# Minibinder mutations against an RNA polymerase sigma-70 region 2 protein

The target is an RNA polymerase sigma-70 region 2 domain-containing protein from Planctomycetia.

Target sequence: MDPDPLPADRRALFAECLHAHRGRLFAYVHALVRNLADADDVFQLTALALWRRFDTYDPTRSFLNWALGVARLEAATWLRTRARDRLRFSDDLTELLIEAFAAPTDREASDRRDALPRCVAKLPGGDRELLHECYQTGTDVAAVAARLGRSPSSVHNSLRRIRRVLFECIERTVARGARGTT

Starting binder: MTLFEYLEDVRDKFFSLYLNTGSTEDADYYFSNFMKTERRLKAIRDAGAENDEEAQIAVIAELRR

Structure prediction before any mutation:
Amino acid sequence: MDPDPLPADRRALFAECLHAHRGRLFAYVHALVRNLADADDVFQLTALALWRRFDTYDPTRSFLNWALGVARLEAATWLRTRARDRLRFSDDLTELLIEAFAAPTDREASDRRDALPRCVAKLPGGDRELLHECYQTGTDVAAVAARLGRSPSSVHNSLRRIRRVLFECIERTVARGARGTT
Amino acid sequence: MTLFEYLEDVRDKFFSLYLNTGSTEDADYYFSNFMKTERRLKAIRDAGAENDEEAQIAVIAELRR
């Protein structure tokens, strides 16, 4: 039985498209609304809005670009109605942030990602371990600092140095790959 | 929470998402946004603008790519 206005073949297509892009759509929403529970709520509203509009979706268009447009509207509504108590950004700044995080992945993103493990391997072992400990899910830098017998300020300074080293290494690696391995 | 602090939170969030995903396509998106946000933070810090929201907005607008 088909319980909604979409035919069964369009429902299956929608489910496949949403599943293929769920991670990127959720991450976009989560970055804007900050906490996981609110991000889940806004994402569910986004998915519902996409479902309701899918019968008018032109399949010659990018599903991801269309879906990001809908997610942008839902996140903007949430930011205007709920975030005024928690985030104090102007409407213009809110729109700027929404667009900044919706930007397409650039051509070199895969090359930069592939360079990271090699650049991390060049770090001294202590720096490498600090990087991984500080970026685990739910990590509090103060807790890492306490475990290492360091001040939080000292750990933040180390991370800033490590990120600078990694950023420069990644950019050099990608530049060399673009011109061929030399 | 300041705009600079918000960007620091976003940077860390994208890197954490990258580390915790099994999806290659999602990893590219997460890592790309980690790098873009780190560039924005670096530009703000290099300009000494950590407490200057208007300068921070200008950096974000300039580095939207």

All structures and effects on binding are computed, and none has been tested by experiment.

## 1. Trial K13Y

K13Y, in the binder's first helix, is expected to help greatly. The lysine contacts only target A31. The tyrosine keeps that contact, extends to A27, H30 and R34, and hydrogen-bonds to H30. A broad ring with a polar tip probably suits this mix of small nonpolar and larger polar side chains. The variant becomes the template, the best design so far and the basis for the next mutation.

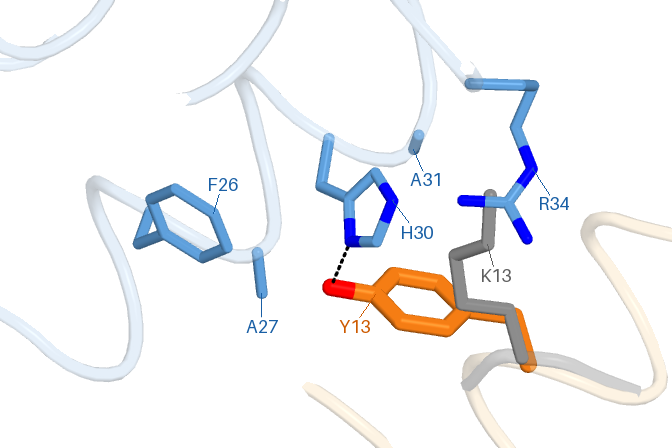
K13Y beside target A27, H30, A31 and R34, with the old side chain gray, the new one orange and target residues blue. The close-ups each come from a single predicted structure, whose polar contacts are dashed; some don't hold up in repeat predictions, and the text doesn't count them.

## 2. Trial D28F, Y29F, M35V

With D28F, Y29F and M35V in the second helix, the modelled interface deteriorates sharply. F28 lies against target E108 and A109 but cannot form the aspartate's salt bridge to R113. F29 still touches target R24 but lacks the hydroxyl that bonded to the backbone of F101. The short V35 retains target F167 while losing R112 and I170. Any of these losses could contribute, and the template is retained.

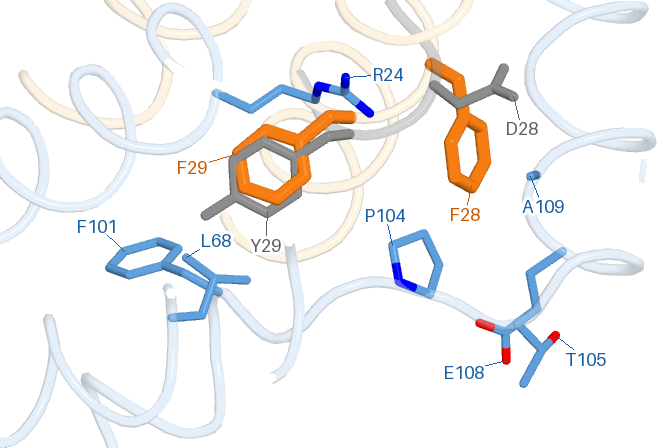
Y29F and D28F, with target R24, F101, E108 and A109.

## 3. Trial F14R

F14R, in the first helix, is expected to hurt badly. The phenylalanine rests on target A31 and F101. The arginine still touches F101 and hydrogen-bonds to the A31 backbone, but binder Y6 loses its own bond to that backbone, and binder V10 loses contact with both residues. A charged side chain is probably a poor fit for this nonpolar patch. The template keeps F14.

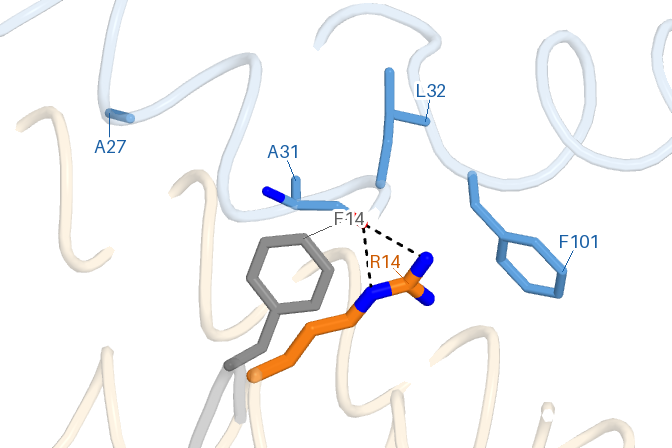
F14R, with target A27, A31, L32 and F101.

## 4. Trial R11S, K36T

The modelled interface improves with R11S in the first helix and K36T in the second. Binder R11 places a positive charge beside target R163, whereas serine hydrogen-bonds to it. Binder E8 also gains a salt bridge to target R160. Position 36 only grazes the target near P104 with either side chain. Relief of charge repulsion is a plausible explanation, although neither mutation is tested alone. Both enter the template.

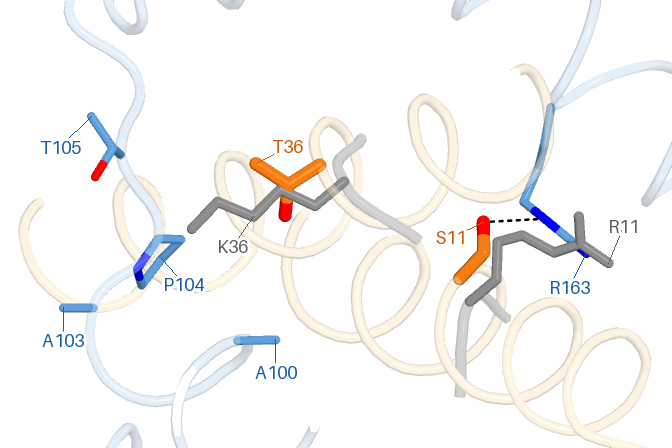
K36T and R11S, with target P104, T105 and R163.

## 5. Trial F31I

F31I, in the second helix, makes little predicted difference. The phenylalanine lies against target R112 and R113, and the smaller isoleucine keeps only R112. Binder E8 switches its salt bridge from target R160 to R163. The ring appears dispensable, but the template is unchanged.

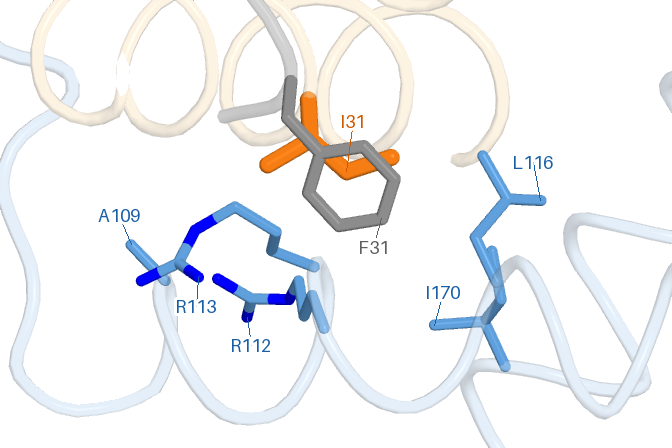
F31I, with target A109, R112, R113 and L116.

## 6. Trial T37V

T37V is expected to be neutral. Replacing this second-helix residue's hydroxyl with a methyl turns a marginal contact with target F101 into closer packing. Binder Y6 meanwhile loses contact with F101, which may offset the gain. The template keeps T37.

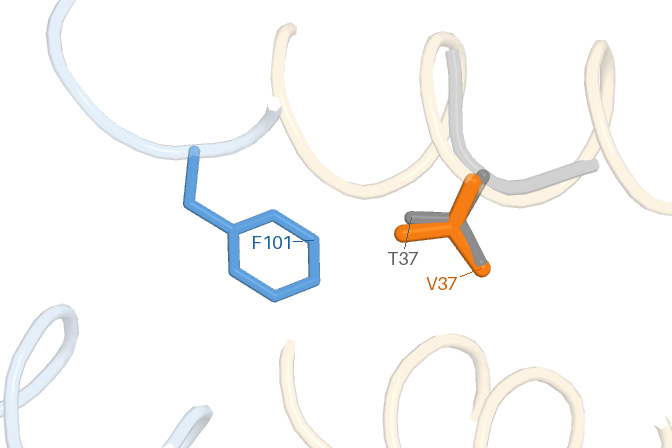
T37V beside target F101.

## 7. Trial I60V

After I60V, in the third helix, the modelled interface is about as good as before. The isoleucine has no consistent target contact in this template, and valine only brushes target L96, so little seems to depend on the extra carbon. The mutation is not adopted.

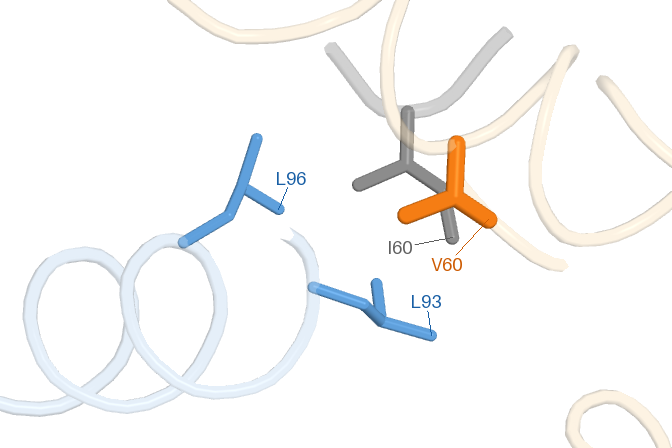
I60V, with target L93 and L96.

## 8. Trial E38M

E38M, in the second helix, has no clear predicted effect. The glutamate touches target F167 and forms a salt bridge with R163. Methionine gives up the charge pairing but contacts both residues and adds R164. Binder E8 moves its salt bridge from target R160 to R163, possibly compensating. E38 stays in the template.

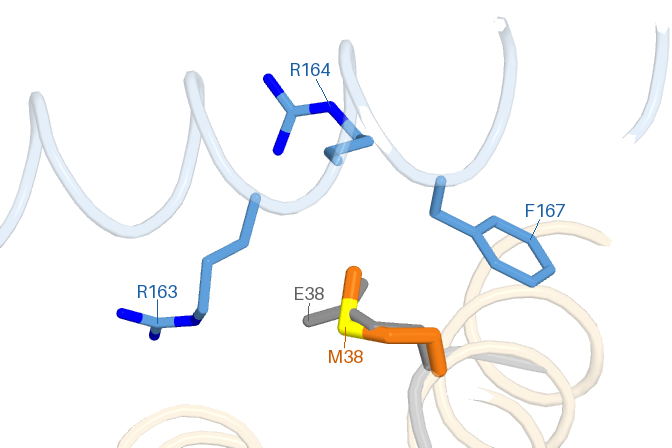
E38M, with target R163, R164 and F167.

## 9. Trial S23D, F31I

Combining S23D with F31I leaves the modelled interface at about the same level. Position 23, in a binder loop, makes no lasting target contact as either residue. I31 keeps target R112 and exchanges R113 for L116. A new salt bridge between binder E25 and target R24 brings no evident net benefit, and the template stands.

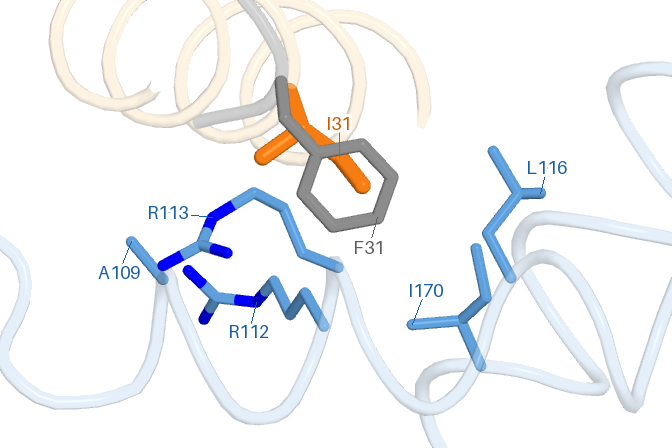
F31I, with target R112, R113 and L116.

## 10. Trial Y18L, F31I, E50T

Together, Y18L, F31I and E50T are expected to help. In the first helix, L18 keeps the tyrosine's contact with target L116 but not with R113. I31 retains target R112 and R113 and adds A109. Loop position 50 has no persistent target contact before or after.

The contacts do not clearly explain the gain. Since F31I alone is neutral, the benefit presumably involves one of the other mutations or the combination. All three join the template.

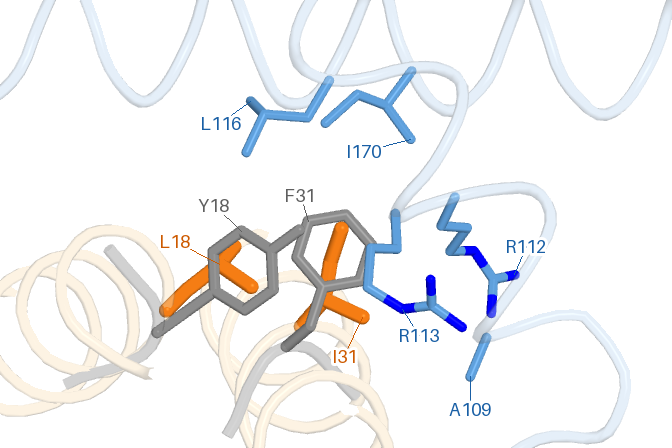
F31I and Y18L, with target A109, R112, R113 and L116.

## 11. Trial L18F

L18F is expected neither to help nor to hurt. The ring keeps target L116 and regains R113, while binder I31 loses R113. The two positions may share the available space, and either nonpolar residue seems adequate at 18. The template keeps leucine.

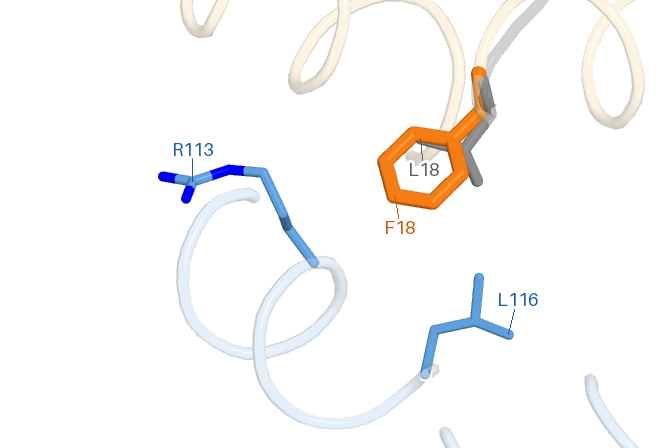
L18F, with target R113 and L116.

## 12. Trial T37V

On the current template, T37V again leaves the modelled interface no better or worse. Valine sits more closely against target F101 than threonine does, this time with no contact lost elsewhere. That added packing appears to be worth little, and T37 remains.

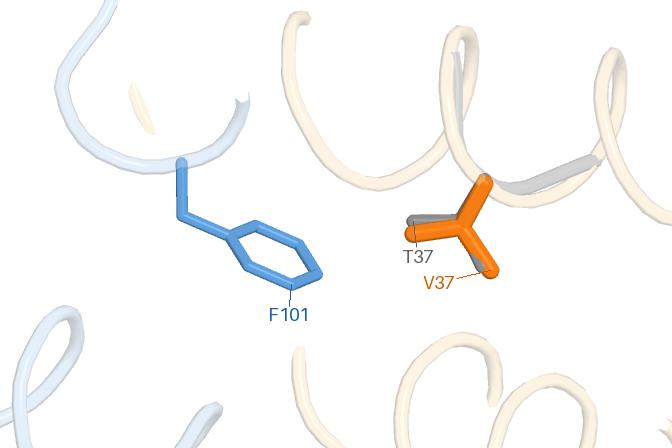
T37V next to target F101.

## 13. Trial L17I, R39N

The pair L17I and R39N produces no appreciable predicted change. Position 17, in the first helix, only skims target A27 in either form. In the second helix, N39 keeps contact with target F167 but drops both the arginine's salt bridge to E171 and its unfavorable proximity to R112. These electrostatic effects may cancel. Neither mutation is carried forward.

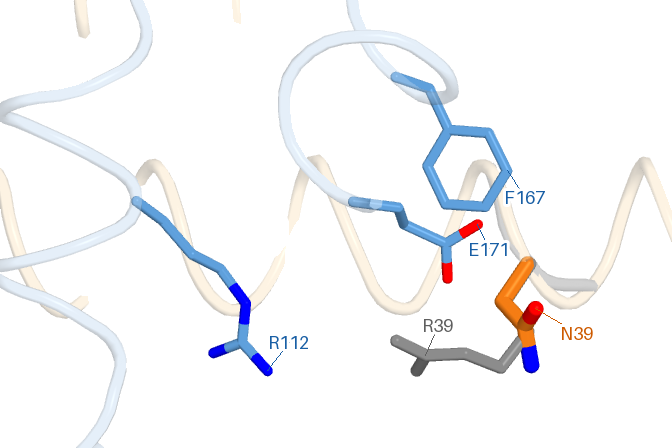
R39N, with target R112, F167 and E171.

## 14. Trial Y6T, V10L

The modelled interface deteriorates markedly with Y6T and V10L, both in the first helix. Y6 hydrogen-bonds to the backbone of target A31 and lies against R34 and F89, while the much shorter threonine keeps only F89. L10 adds target A31 to the valine's contact with F101, and binder Y13 loses target R34. Loss of the tyrosine's reach is a likely cause, though crowding by leucine cannot be excluded. The template is kept.

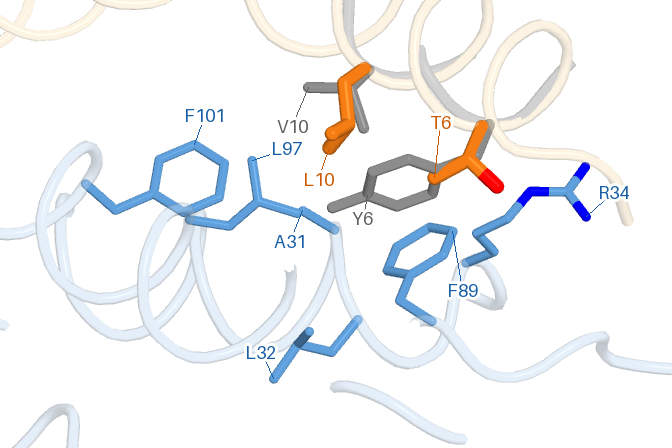
Y6T and V10L, with target A31, R34, F89 and F101.

## 15. Trial T37E, Q56E, R64L

T37E, Q56E and R64L are expected to hurt severely. The variant has no reliably modelled placement on the target, so only the old contacts offer clues.

In the third helix, Q56 touches target F89 and L93 and hydrogen-bonds to the backbone of R88 and S90. Glutamate lacks its donor group. R64 contacts target L96 and forms a salt bridge with D92, which leucine cannot make. T37E would also put a charge near target F101. The individual effects cannot be separated, and none of the mutations is adopted.

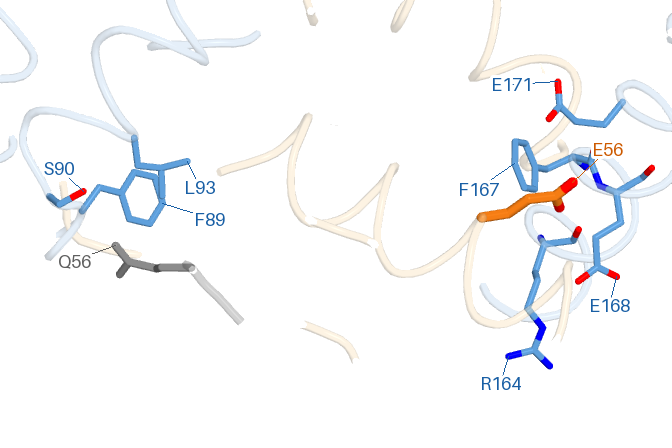
Q56E, with the variant laid onto the earlier design's pose and target F89, S90 and L93 among the residues drawn.

## Final design

The best design is the template from trial 10. It carries R11S, K13Y, Y18L, F31I, K36T and E50T. Its interface is confidently modelled, and it is predicted to bind far better than the starting design.

Final binder: MTLFEYLEDVSDYFFSLLLNTGSTEDADYYISNFMTTERRLKAIRDAGATNDEEAQIAVIAELRR

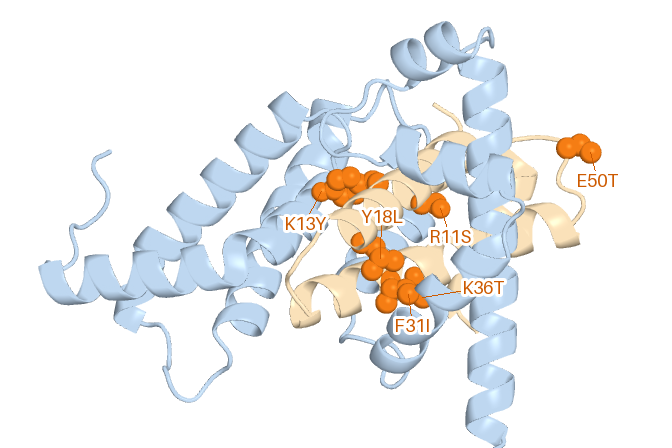
The final complex, with the target pale blue, the binder pale orange and the side chains that differ from the start as orange spheres.

## What the predictions favor

The clearest preference is for aromatic residues in the binder's first helix: Y13 against target A27, H30, A31 and R34, and F14 against A31 and F101. Mutations tested only in groups also support keeping binder Y6 near target A31, D28 near R113, Y29 near the F101 backbone, M35 near F167 and I170, Q56 near R88 and S90, and R64 near D92.

Beside target R163, the predictions favor a small polar residue at binder position 11, with acidic residues nearby. Binder positions 18 and 31 accept aliphatic or aromatic side chains, and the substitutions tried at 17, 23, 38, 39 and 60 matter little.

The predictions argue against a charge at binder position 14 and, less directly, against a positive charge facing target R163. Trading specific hydrogen bonds and salt bridges for extra hydrophobic contact is at best neutral here.